User: The surface this nanobody is to cover lies on ECs1072, a phage-associated protein from Escherichia, and the sequence here may be just one domain of it.

Target: MSGNIYTLYKSHCENVGKYRGIEISGVVSSVEISKVESRATLLTLLDLVLHEHRKKFGTPYNQLNGKKALVHLILMKHHWMPKQINEMKFDELLLSIQDELTLDKISVTARLSRLEITNSSL

Starting nanobody: QVQLVESGGGLVQAEGSLRLSCLVSGDILGLYSLGWYRQAPGKQREFVARIGFAGFTNYADSVRGRFTISKDNSKKTLYLQMGSLQPEDTAVYYCRLDLNGAYWGQGTQVTVSS

The two are predicted to dock like this:
Amino acid sequence: MSGNIYTLYKSHCENVGKYRGIEISGVVSSVEISKVESRATLLTLLDLVLHEHRKKFGTPYNQLNGKKALVHLILMKHHWMPKQINEMKFDELLLSIQDELTLDKISVTARLSRLEITNSSL
Amino acid sequence: QVQLVESGGGLVQAEGSLRLSCLVSGDILGLYSLGWYRQAPGKQREFVARIGFAGFTNYADSVRGRFTISKDNSKKTLYLQMGSLQPEDTAVYYCRLDLNGAYWGQGTQVTVSS
């Protein structure tokens, strides 16, 4: 994964807003914006966690592309069978790794190597 | 340590304009949002405006169309452009940063005279 965290988060906000039928350009109600931003934050953290996981456990023969990184992370964490993991709904998968979805858990290397808070950051 | 310092408050005539600034300092990594709140004497602190990490904005109904929130990331500064000011806008205005908790500035006084 490449790109900055601003671009990644913005993309998630836009996609979540579109999926929920919420216009995120301009003024949005505080309740609706909170829901969009909370979900976008969760998805951004997932991308960061999976990026780090691919770097640590990916091999030339299996780089854990796409959903494979998530399945492998859950397999290593919970030792559930891959078939069970693949049959779970996405929100169930996120719940199963909720404790991994924090910036405190992301390695310094993942934060330093590409996910700068953009040149537009404060 | 995140520090927020407001400035730009003062006395202004009704229908006038004022621009508040909030300098954000410290090492900040994360998906934070920034906002303005205000507290008039004898009232609870109330939401005024916010700008998310991705740049979209939200306003209290009482200020919509009159106030504009913005940020300048290169200067690490949050702004609130206040127009068409009324005596009811008189309050202490606070800058807020939201990350894994809330950070608050000390506030800046805005007084709107008739």

What is that surface like?

Expert: It is mostly helical, with a loop that includes the target's Ile24 to Ser29, and it mixes hydrophobic, polar and charged side chains. Numbering runs sequentially along each chain, without an antibody scheme. All structures and binding outcomes here are computed, and none is measured. The starting nanobody is the first working design, and the model cannot place it reliably on the target.

User: What happens with L29Y in CDR1, together with R50Y and N58H in CDR2?

Expert: Without a reliable pose, the binder's Leu29, Arg50 and Asn58 have no known partners. The variant is inferior by the score, so the start is kept. Its placement is just as uncertain, which makes the comparison tentative, and no single mutation can be blamed.

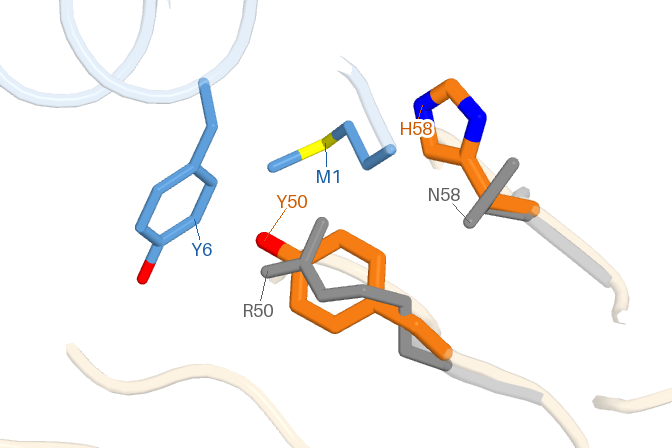
N58H and R50Y near the target's Met1 and Tyr6, with the old binder laid onto the new pose, old side chains in gray, new ones in orange and target residues in blue. Here and below, any dashes link polar atoms that lie close in one sampled model; a bond that most other predictions lack is treated as absent in the text.

User: And Y32F in CDR1?

Expert: This removes the hydroxyl from the binder's Tyr32, whose contacts are also unknown. Predicted binding is reduced, and the mutation is dropped. Neither design has a trustworthy pose, so any structural explanation would be a guess.

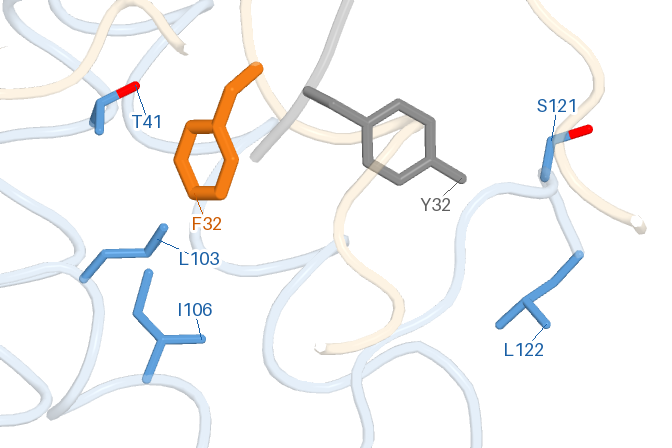
Y32F with the target's Thr41, Leu103, Ile106, Ser121 and Leu122.

User: What about combining I28M, Y32F and F53V?

Expert: The binder's Ile28 and Tyr32 in CDR1 and Phe53 in CDR2 have no established contacts. Predicted affinity decreases, and the start remains the working design. The placement is again doubtful, and the three effects cannot be separated.

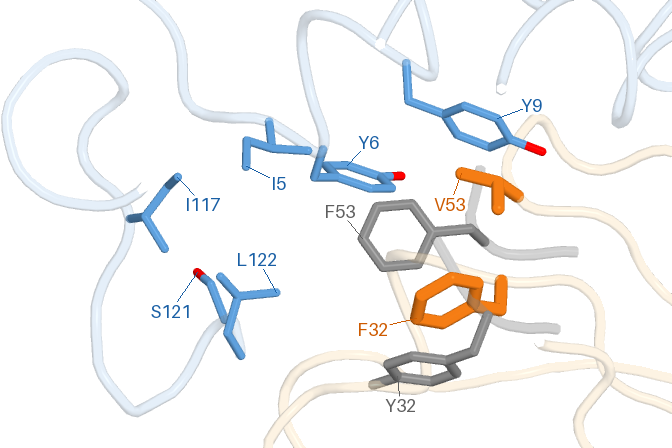
F53V and Y32F with target residues including Ile5, Tyr6 and Tyr9.

User: How does L31W fare?

Expert: It replaces the binder's Leu31, a CDR1 residue with no assigned partners, with a large aromatic. The modelled interface improves greatly, and this becomes the working design. A credible pose emerges, with Trp31 lying against the target's Ile5, Tyr9, Thr41, Thr44 and Leu45 and hydrogen bonding to Thr41. The broad ring probably spans this largely hydrophobic patch between helices better than leucine can, giving the binder an anchor.

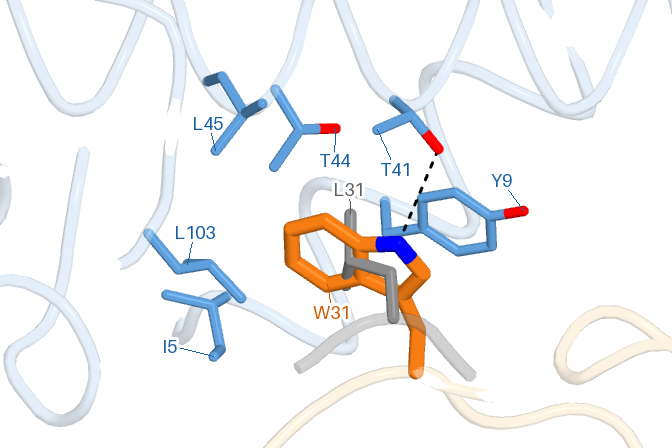
L31W with the target's Ile5, Tyr9, Thr41, Thr44, Leu45 and Leu103.

User: What does G30N do, right next door?

Expert: The binder's Gly30 makes a backbone hydrogen bond to the target's Tyr6. Asparagine is predicted to be strongly deleterious, so glycine stays. The model no longer finds a dependable pose. Glycine allows tight approaches and unusual backbone angles, and CDR1 may need one or both to seat its anchor.

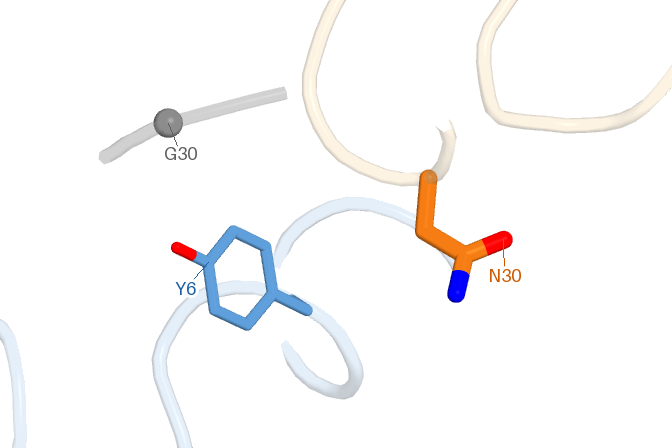
G30N near the target's Tyr6, with the variant laid onto the earlier design's pose.

User: And F56Y in CDR2?

Expert: The binder's Phe56 rests against the target's Ile24, Ile33, Val36 and Glu37. Adding a hydroxyl sharply decreases predicted affinity, and the working design stands. The placement becomes uncertain. In this particular pose, the hydroxyl may lack room or a hydrogen-bond partner among mostly nonpolar neighbours.

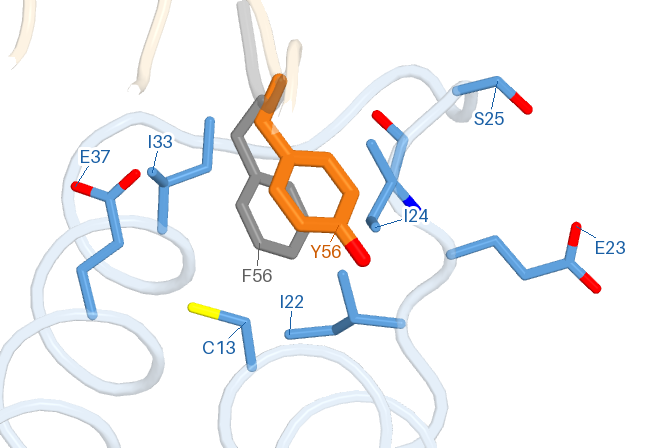
F56Y near the target's Cys13, Ile24, Ile33 and Glu37, with the variant laid onto the earlier design's pose.

User: What if F56Y comes with W31F and N58A?

Expert: The binder's Trp31 and Phe56 start with the contacts just described, and its Asn58 touches the target's Ser30. The combination is superior by the score, and all three mutations enter the working design.

The pose shifts. Phe31 keeps tryptophan's five target neighbours and adds Leu103, though the hydrogen bond to Thr41 goes. Tyr56 now meets the target's Lys10, Cys13, Ile24 and Ile33, while Ala58 still touches Ser30. The binder's Phe47 also reaches the target's Ser30, and its Arg50 reaches Ile33. The backbone hydrogen bond to the target's Tyr6 passes from the binder's Gly30 to Ala54, while the binder's Phe53 loses the target's Lys10 and Ala54 loses Cys13.

The new seating may give tyrosine a more suitable environment than it has when introduced alone. No one mutation can take the credit.

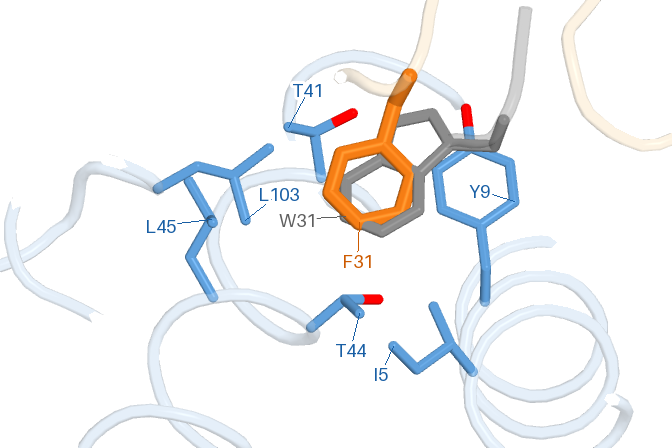
W31F with the target's Ile5, Tyr9, Thr41, Thr44, Leu45 and Leu103.

User: What comes of A102I in CDR3?

Expert: The binder's Ala102 makes no consistent contact with the target. Isoleucine is predicted to be beneficial and is carried forward. It makes no lasting contact either, and the binder's Ala54 loses touch with the target's Lys10. The contacts do not explain the gain, though an effect on the shape of CDR3 is possible.

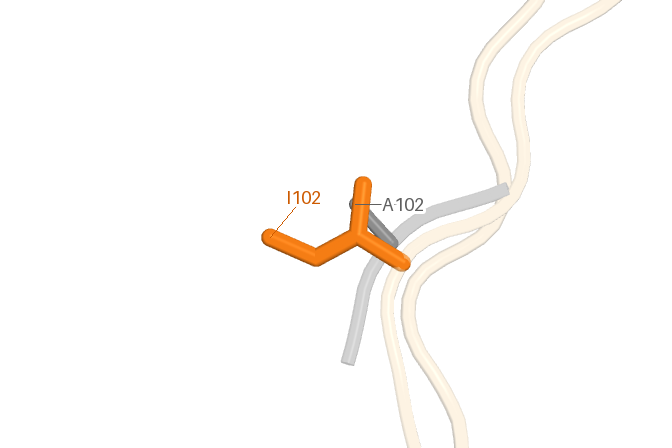
A102I, with no target residue close enough to be drawn.

User: How about F53W, Y56F and L99A together?

Expert: The binder's Phe53 sits against the target's Tyr6 and Tyr9, and its Tyr56 against Cys13, Ile24 and Ile33. Leu99 in CDR3 has no regular partner. The modelled interface deteriorates badly, and none of these mutations is kept.

Trp53 retains both target tyrosines and adds a backbone hydrogen bond involving the target's Glu37. Phe56 spreads over the target's Ile22, Glu23, Ile24, Val28, Ile33 and Val36, with a main-chain hydrogen bond to Ile24, while Ala99 stays clear. But the binder moves, and its Phe31 trades the target's Thr41, Leu45 and Leu103 for Tyr6 and Ile106. Displacing that anchor may cost more than the new contacts return, although the responsible mutation is unknown.

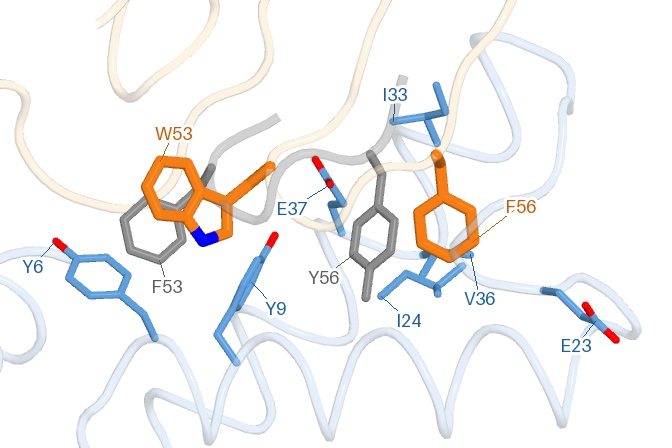
Y56F and F53W with target residues including Tyr6, Tyr9, Ile24, Ile33 and Glu37.

User: What is the result of G52R in CDR2?

Expert: The binder's Gly52 only grazes the target's Glu37. With arginine, predicted binding is greatly reduced, so glycine remains. Arg52 forms a salt bridge to Glu37 and touches the target's Ile33, but the binder's Arg50 loses those same two interactions. In the altered pose, the binder's Phe47 also leaves the target's Ser30, while its Ala54 gains Cys13. The new arginine seems to displace an existing partner, and its bulk probably disturbs the fit.

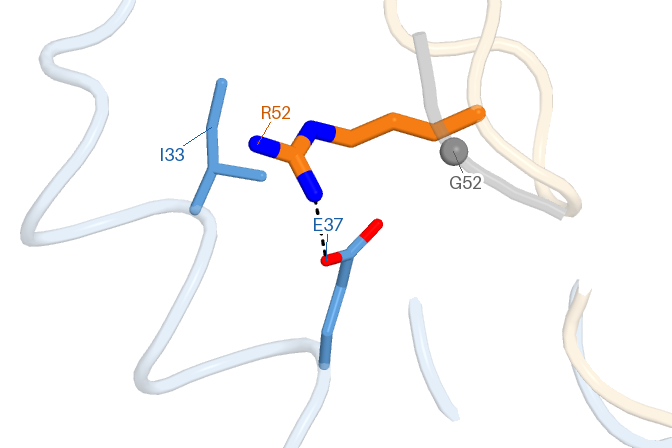
G52R with the target's Ile33 and Glu37.

User: And F53N?

Expert: The binder's Phe53 leans on the target's Tyr6 and Tyr9. Predicted affinity decreases steeply, and the working design is retained. No reliable pose survives. A small polar amide likely cannot replace a phenyl ring against those two aromatic side chains.

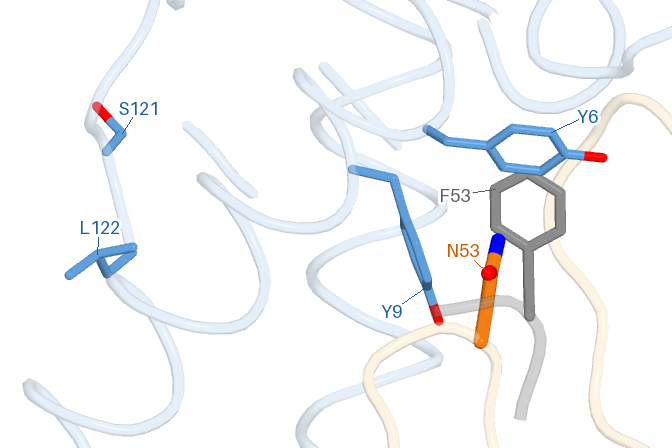
F53N with the target's Tyr6, Tyr9, Ser121 and Leu122.

User: Where does Y56L lead?

Expert: The binder's Tyr56 contacts the target's Cys13, Ile24 and Ile33. Leucine is inferior by the score, and tyrosine stays. Leu56 reaches the same three residues, and the binder's Ala54 regains the target's Lys10, so the partners alone do not explain the decline. A flat ring may cover this patch more fully in this pose.

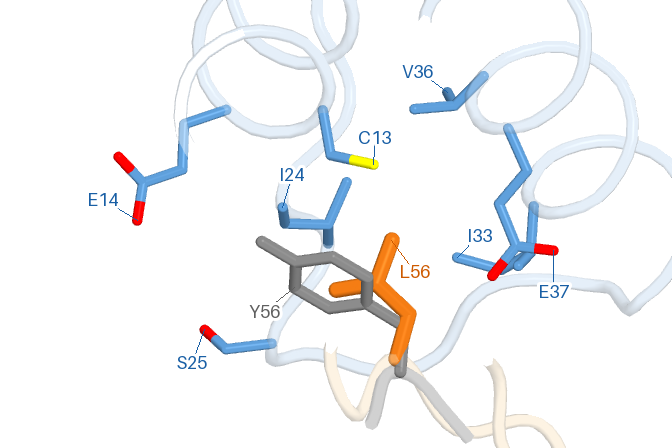
Y56L with target residues including Cys13, Ile24 and Ile33.

User: What does the model make of F31V?

Expert: The binder's Phe31 nestles among the target's Ile5, Tyr9, Thr41, Thr44, Leu45 and Leu103. Valine is predicted to be highly deleterious and is not adopted. The binder can no longer be placed with confidence. Valine is hydrophobic, but probably too short to fill the site.

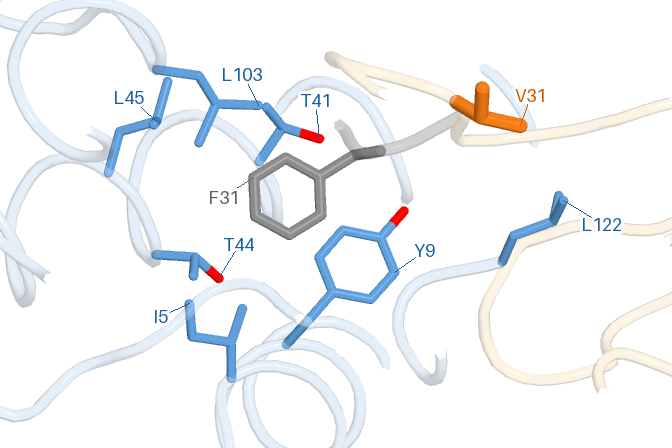
F31V near the target's Ile5, Tyr9, Thr41, Thr44, Leu45 and Leu103, with the variant laid onto the earlier design's pose.

User: What about I28Y in CDR1?

Expert: The binder's Ile28 has no persistent target contact. Predicted binding is essentially unchanged, and the working design keeps isoleucine. Tyr28 finds no steady partner either, suggesting that this position lies outside the interface.

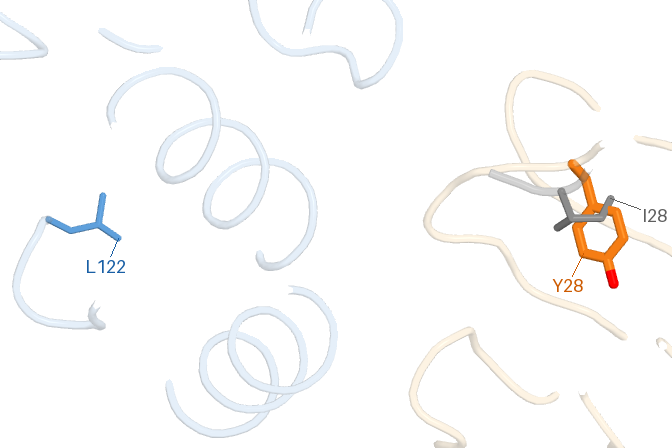
I28Y with the target's Leu122.

User: And F31I?

Expert: This again replaces the binder's Phe31, in its cluster of target residues from Ile5 to Leu103. The modelled interface deteriorates markedly, so phenylalanine stays. Ile31 touches the target's Ile5, Tyr9, Thr41 and Thr44 but misses Leu45 and Leu103. As the pose changes, the binder's Phe47, Arg50 and Arg64 lose the target's Ser30, Ile33 and Val27, respectively. New contacts from the binder's Phe53 to the target's Ile5, and a hydrogen bond from its Asn100 to the target's Asp104, apparently do not compensate. Taken with leucine and valine, this suggests the site needs the reach and breadth of an aromatic ring.

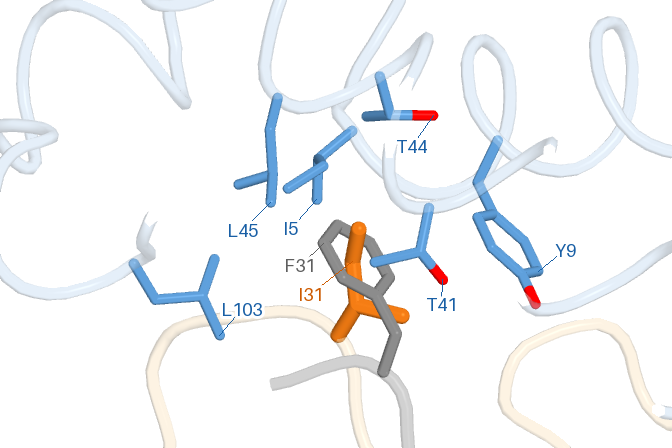
F31I with the target's Ile5, Tyr9, Thr41, Thr44, Leu45 and Leu103.

User: How does Y32M turn out?

Expert: The binder's Tyr32 has no stable contact with the target. Methionine brings a large decrease in predicted affinity and is left out. Met32 just brushes the target's Glu37, and the binder repositions. Its Arg50 gains hydrogen bonds to the target's Ser30 and Ser34, but its Phe31 loses Leu45, Ala54 loses Tyr9 and Tyr56 loses Cys13. Tyrosine may support the binder's own loop structure, which would also fit the less certain result for Y32F.

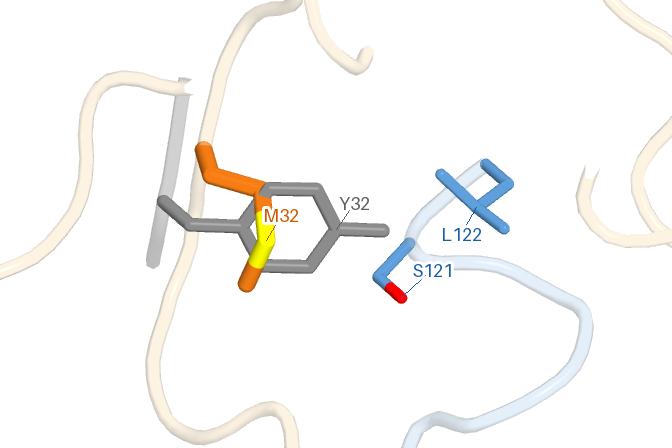
Y32M with the target's Ser121 and Leu122.

User: Which design is best overall?

Expert: It is the working design carrying L31F, F56Y, N58A and A102I. It is far superior to the start by the score, and its modelled interface is confident.

Final nanobody: QVQLVESGGGLVQAEGSLRLSCLVSGDILGFYSLGWYRQAPGKQREFVARIGFAGYTAYADSVRGRFTISKDNSKKTLYLQMGSLQPEDTAVYYCRLDLNGIYWGQGTQVTVSS

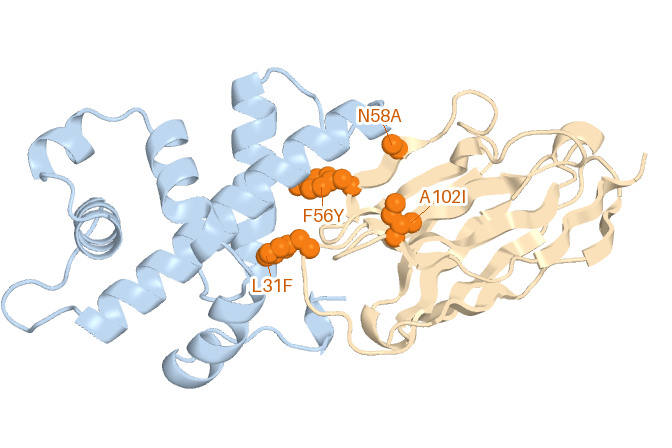
The whole final complex, with the target in pale blue, the binder in pale orange and side chains that differ from the start as orange spheres.

User: So what does this target want from a binder?

Expert: The predictions favor an aromatic anchor at binder position 31, phenylalanine in the best design, against the target's Ile5, Tyr9, Thr41, Thr44, Leu45 and Leu103. They favor a second ring, Phe53, against the target's Tyr6 and Tyr9, with the binder's Ala54 also touching Tyr9. The binder's Tyr56 covers the target's Cys13, Ile24 and Ile33, though tyrosine is favored there only in the company of Phe31 and Ala58.

The binder's Arg50 supplies the salt bridge to the target's Glu37 and touches Ile33. At the edge, its Phe47 and Ala58 meet the target's Ser30, and its Arg64 meets Val27. The predictions also favor keeping the binder's Gly30, Gly52, Tyr32 and Ile102, even though the last two make no steady target contact.

They disfavor smaller aliphatic residues at binder position 31, a small polar residue at 53, leucine at 56 and a competing arginine at 52. In these models, extra contacts do not pay when they come with an unseated aromatic anchor or the loss of Arg50's salt bridge.